Mutating a nanobody against a CoA-binding domain-containing protein

The target is a CoA-binding domain-containing protein: MRSAQQLLADANVIAVVGASREPYKPSHTVPLQMLRHGWRIIPVNPFVDEIFGVPTVPTLADLTEPVDLVTIFRPSRDAVEIVRQAAAIKAPAVWLQSGIASTEAKRIAEEAGMDYVQDRCMAVERAVAQLTKLP

The binder starts as this nanobody, numbered sequentially rather than by an antibody scheme: EVQLVESGGGLVQPGGSLTLSCAASGFTFSGADLAWYRQAPGKKRELVAGVYKRESTDYMDSVKGRFTISRDNAKNSVYLQMNSLRAEDTAVYYCAAFSFGYGLKKYWGQGTLVTVSS

Modelled complex:
């Protein structure tokens, strides 16, 4: 199982479940930081068509390309369903952001062979490891 | 046949309250995500509030703390409680449903007018 920083170093395409248009929420600012450091970000949100200038998809099942990592900003009670969706699209890893944790989601991810991170901020882990995808 | 029927719109003074209701039929309501959108004259339709099938919610910043979206799966209904109404909340409000099976299906109501005026 890869560490959080190893996952970010390996990943290029990240799907963000629960991405938000609201500019001060972590579900906006964290993915935007990753985008600005060179990751490809696919926002997943059924209610809006675009976030930070990037077209959304409504659900993980609507992705038209493979992703390297699925990150989740929705509450812990939603995590089990989203991890099942990530397994169904054969995502190699899932990452529950700060304050989001589920023992059942972890079990499902590990049984599906996915690397699993919970309760950690992706932007903090990028910054601590000084990772970038920019030239 | 899918139907979304909004009700509860009307004329209200600034600072007032309204409850919008949307009765749904013709699809599996409990498996859908629901939302309220609004469209003011000359503006694009915008999301007001959404509620996922597992009941987590999302709001536009300008209505957060004033509006509450809720759903009642037993009644196949979604609601928007609107408090502390302002003139800029004047719009046609639309109920929407997002059903997922063999791809996304989007359903829209006819709209209900909310006018906030002295």
């Amino acid at each position: 199982m890869r560490s959080a920083q190893q996952l970010l170093a390996d990943a290029n395409v990240i799907a963000v479940v629960g991405a938000s248009r609201e500019p001060y929420k972590p579900s906006h600012t964290v993915p935007l930081q990753m985008l600005r450091h060179g990751w490809r970000i696919i926002p997943v949100n059924p209610f809006v068509d675009e976030i930070f200038g990037v077209p959304t998809v409504p659900t993980l099942a609507d992705l038209t390309e493979p992703v390297d990592l699925v990150t989740i900003f929705r509450p812990s009670r939603d995590a089990v369903e989203i991890v099942r969706q990530a397994a169904a699209i054969k995502a190699p890893a899932v990452w529950l952001q700060s304050g989001i944790a589920s023992t059942e989601a972890k079990r499902i991810a590990e049984e599906a062979g996915m690397d699993y991170v919970q309760d950690r901020c992706m932007a903090v882990e990028r910054a601590v490891a000084q990772l970038t995808k920019l030239p | 046949e899918v139907q979304l029927v909004e009700s509860g719109g009307g004329l209200v003074q600034p600072g007032g309250s309204l409850t919008l209701s949307c009765a749904a039929s013709g699809f599996t309501f409990s498996g859908a995500d629901l939302a309220w959108y609004r469209q003011a004259p000359g503006k694009k339709r915008e999301l007001v509030a959404g509620v996922y099938k597992r009941e987590s919610t999302d709001y536009m910043d300008s209505v957060k703390g004033r509006f509450t979206i809720s759903r009642d799966n037993a009644k196949n209904s979604v609601y928007l409680q609107m408090n502390s109404l302002r003139a800029e909340d004047t719009a046609v409000y639309y109920c929407a449903a997002f059903s997922f099976g063999y791809g996304l299906k989007k359903y829209w109501g006819q709209g209900t007018l909310v006018t906030v005026s002295s």

All structures and binding effects here are model predictions, so experiments might show something different.

Is there any binding benefit from F100Y in the binder's CDR3 loop? Yes, there is a predicted benefit, and this variant becomes the baseline, the design that carries the next mutation. F100 rests against the target's P46 and T59, while Y100 keeps only the T59 contact. The added hydroxyl may suit a partly exposed spot, but the contacts do not explain the gain.

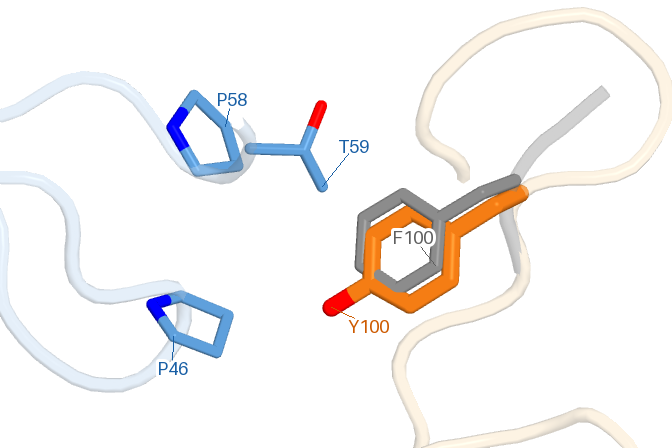
F100Y is shown with the old side chain in gray, the new one in orange, and target residues P46, P58 and T59 in blue. These views use one predicted model apiece and draw its polar contacts as dashes; the discussion ignores those that don't recur across predictions.

What is the expected effect of R54S in CDR2? It is expected to enhance binding greatly, and it joins the baseline. Just before this mutation, R54 only grazes the target's R77, D78 and E81. S54 makes a hydrogen bond to D78, and the binder's nearby S56 gains one to R77. A small polar side chain probably lets the loop settle against this helical part of the target.

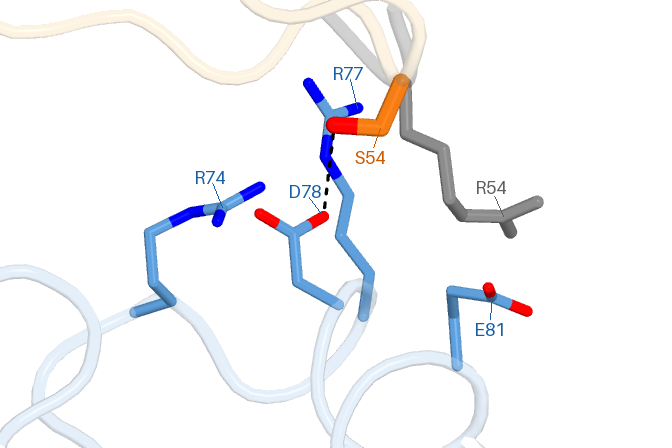
R54S is shown with target residues R74, R77, D78 and E81.

Is complex formation favored or disfavored by V51W in CDR2? It is strongly disfavored in the prediction, so V51 stays. Both side chains have only marginal contact with the target's F47, but the variant loses a backbone hydrogen bond between the binder's D61 and the target's E22. That distant loss suggests the bulky ring disturbs the nanobody's own shape or the way it sits.

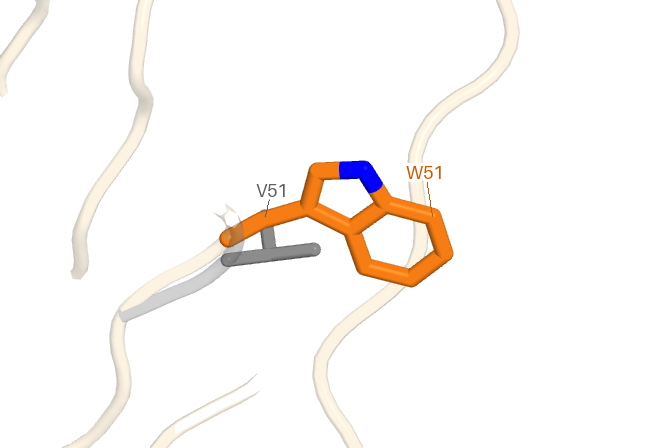
V51W is shown with no target residue close enough to draw.

What consequence do D33P in CDR1 and Y52F in CDR2 have together? Predicted binding becomes much weaker, and neither is kept. D33 lies against the target's F47, and P33 touches P46 as well. F52 meets the same target residues as Y52: P46, F47 and R74. Proline may constrain the loop badly, or the tyrosine hydroxyl may matter, but this variant cannot separate the two effects.

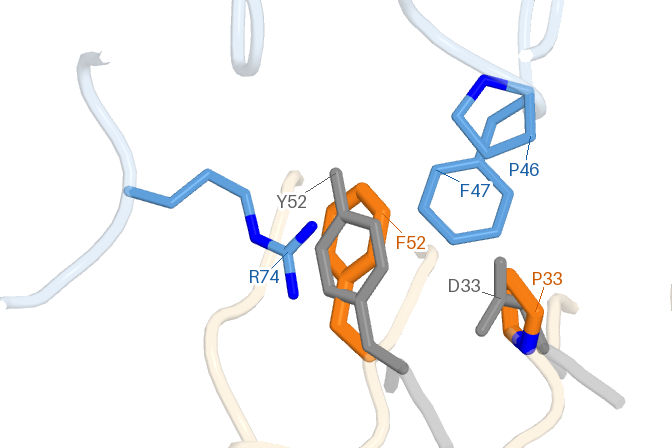
D33P and Y52F are shown with target residues P46, F47 and R74.

Does binding gain anything from A35I in CDR1? No, it is a large predicted liability, and the baseline keeps alanine. A35 sits directly against the target's F47, whereas the isoleucine variant cannot be placed reliably on the target. Both residues are hydrophobic, so the likely problem is size: a branched side chain would take up room that the F47 ring needs.

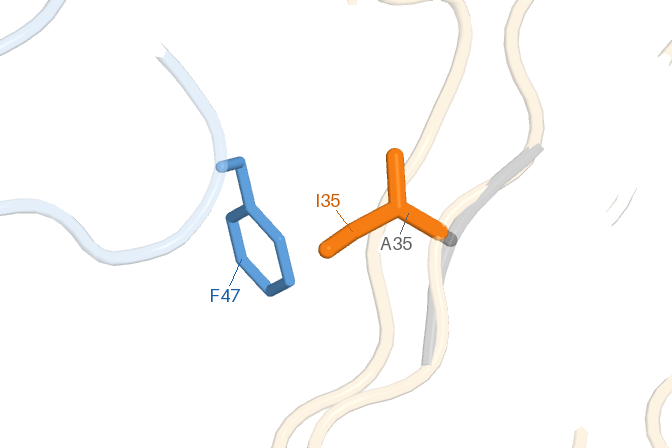
A35I is laid onto the earlier design's pose beside target residue F47.

How is S54Y in CDR2 expected to affect binding? It is expected to diminish binding sharply, so S54 remains. Tyrosine leans on the target's D78 and E81 but gives up serine's hydrogen bond to D78. Covering acidic groups with a ring is probably a poor exchange for that bond. With arginine also ranking far below serine, this position seems to prefer a compact hydrogen-bonding residue.

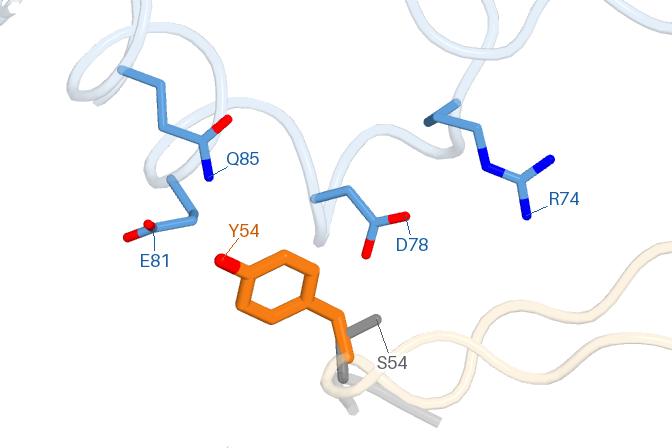
S54Y is shown with target residues R74, D78, E81 and Q85.

Does Y52H in CDR2 favor or disfavor the complex? The model strongly disfavors it, and the baseline is unchanged. Histidine still reaches the target's P46, F47 and R74, but the salt bridge between the binder's D58 and the target's K25 disappears. The smaller, more polar ring may fill the site less well and shift its neighbors. Touching the same residues does not guarantee the same fit.

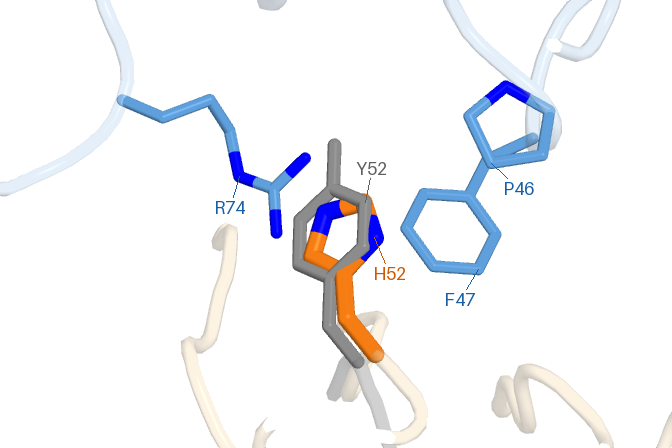
Y52H is shown with target residues P46, F47 and R74.

What happens to binding with Y52E? It is predicted to become much weaker, and the mutation is dropped. This variant has no dependable bound arrangement from which to read new contacts. Glutamate could in principle pair with the target's R74, but it lacks the broad ring that tyrosine lays against P46 and F47, which plausibly matters more.

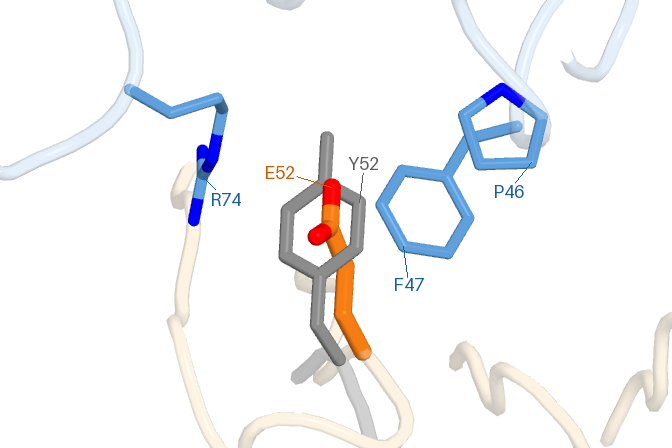
Y52E is shown with target residues P46, F47 and R74.

Is there any benefit from Y52R? None is predicted; it is a major liability, so Y52 stays. Arginine retains tyrosine's contacts with the target's P46, F47 and R74, but brings a positive charge close to R74. The binder's D58 also switches its salt bridge from the target's K25 to R74. Charge repulsion and this rearrangement may add to the cost of losing the tyrosine ring.

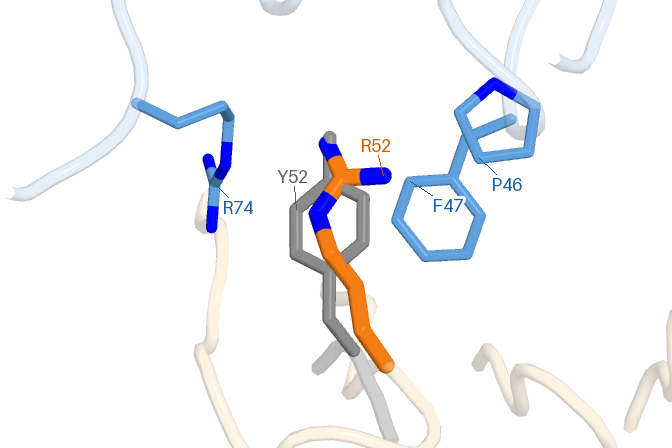
Y52R is shown with target residues P46, F47 and R74.

What effect should we expect from V51R in CDR2? Binding is expected to fall steeply, and valine is retained. Like valine, arginine hardly reaches the target's F47, yet a salt bridge between the binder's K106 and the target's D49 is lost. Both large replacements at position 51 remove a contact elsewhere, which suggests that valine supports the binding surface indirectly.

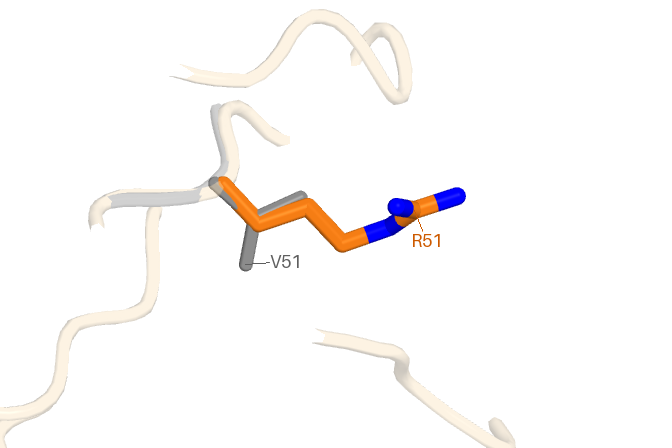
V51R is shown with no target residue near enough to include.

Is complex formation helped or hindered by Y52N? It is heavily hindered in the prediction, and the baseline stands. Where tyrosine spans the target's P46, F47 and R74, the asparagine variant yields no trustworthy pose. Histidine, glutamate, arginine and asparagine all fall well short here, so polarity alone seems unable to replace tyrosine's size and flat surface.

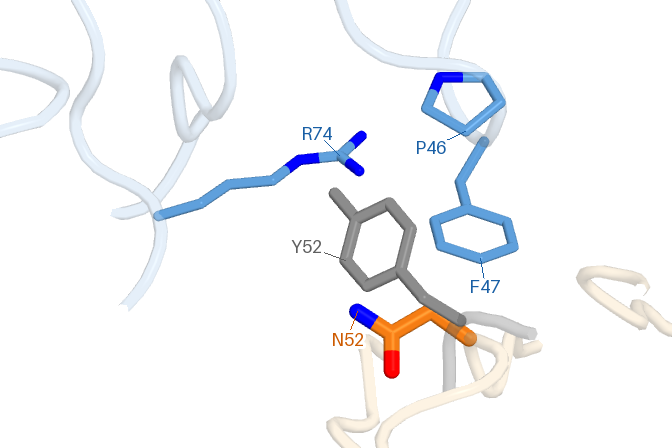
Y52N is shown with target residues P46, F47 and R74.

What does F98I in CDR3 do to binding? Predicted binding becomes stronger, and I98 enters the baseline. Both residues press against the target's F47, and the variant improves despite losing the salt bridge from the binder's K106 to the target's D49. Isoleucine may fit around F47 more comfortably than a second aromatic ring does, though the contacts alone do not show why.

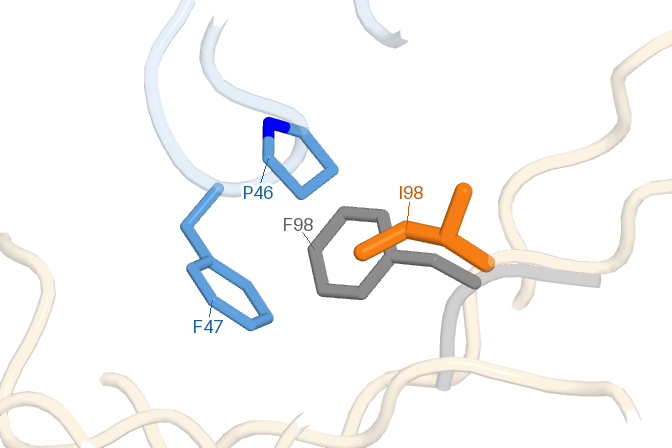
F98I is shown with target residues P46 and F47.

Does G50F in CDR2 bring any binding benefit? No, it is computed to be a severe liability, and glycine stays. G50 only brushes the target's F47, and with phenylalanine the model finds no convincing way to dock the binder. As with A35, the small residue probably helps by leaving space for the target's ring.

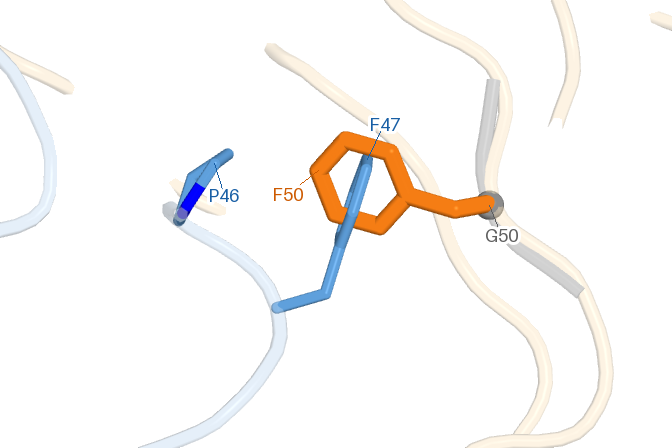
G50F is laid onto the earlier design's pose beside target residues P46 and F47.

What is the expected effect of G101S and L104P together in CDR3? They are expected to enhance binding, and both are carried forward. Neither glycine nor serine at 101 holds a consistent contact with the target. L104 rests on the target's P58, while P104 reaches both P58 and D62. The added contact or a stiffer loop could account for the gain, but neither mutation can be credited alone.

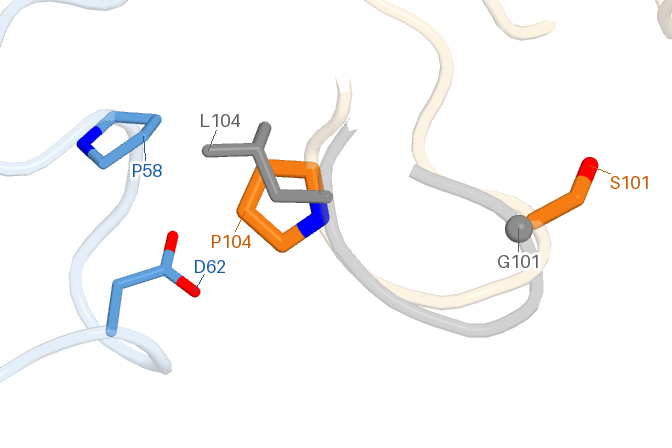
G101S and L104P are shown with target residues P58 and D62.

Is the complex favored or disfavored by I98W in CDR3? It is predicted to be strongly disfavored, so I98 is kept. Tryptophan trades isoleucine's contact with the target's F47 for contacts with P46 and P58. The binder's D33 also picks up P46, while its P104 loses P58. The large ring appears not to fit beside F47 and may displace the neighboring part of CDR3.

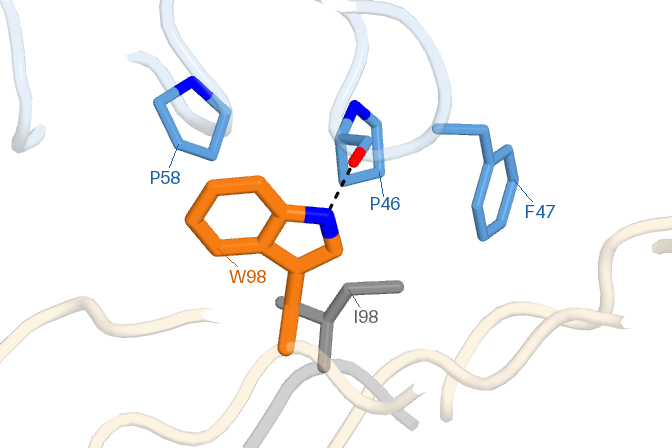
I98W is shown with target residues P46, F47 and P58.

The best design of the series combines R54S, F98I, Y100 from the F100Y mutation, G101S and L104P. It ranks far above the start in predicted binding, and its interface is modeled with confidence.

Its sequence is: EVQLVESGGGLVQPGGSLTLSCAASGFTFSGADLAWYRQAPGKKRELVAGVYKSESTDYMDSVKGRFTISRDNAKNSVYLQMNSLRAEDTAVYYCAAISYSYGPKKYWGQGTLVTVSS

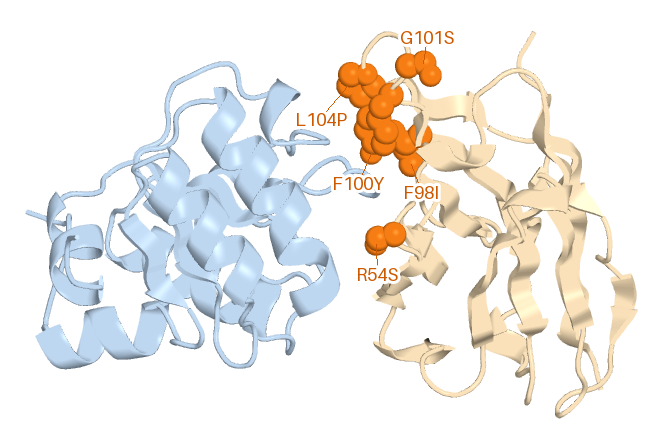
The whole final complex is shown with the target in pale blue, the binder in pale orange, and side chains that differ from the start as orange spheres.

The predictions favor a binder that makes a snug site for the target's F47. The binder's D33, A35, Y37, L47, Y52 and I98 surround that residue, and Y37 also forms a hydrogen bond to its backbone. Tyrosine is the preferred residue among those tried at 52, where it also covers the target's P46 and R74. Position 98 does best with a medium-sized hydrophobic side chain, while 35 and 50 should stay small and 51 should remain valine.

Around that center, the favored design uses small polar residues, S54 and S56, to form hydrogen bonds with the helical patch at the target's R77 and D78. The binder's D58 and Y59 engage the target's K25, and its D61 meets E22, although these positions are not varied here. In CDR3, Y100 rests on the target's T59, and P104, tested only alongside S101, covers P58 and D62. The predictions argue against crowding F47, adding bulk at 51 or 54, and exchanging Y52 for a charged or smaller polar residue.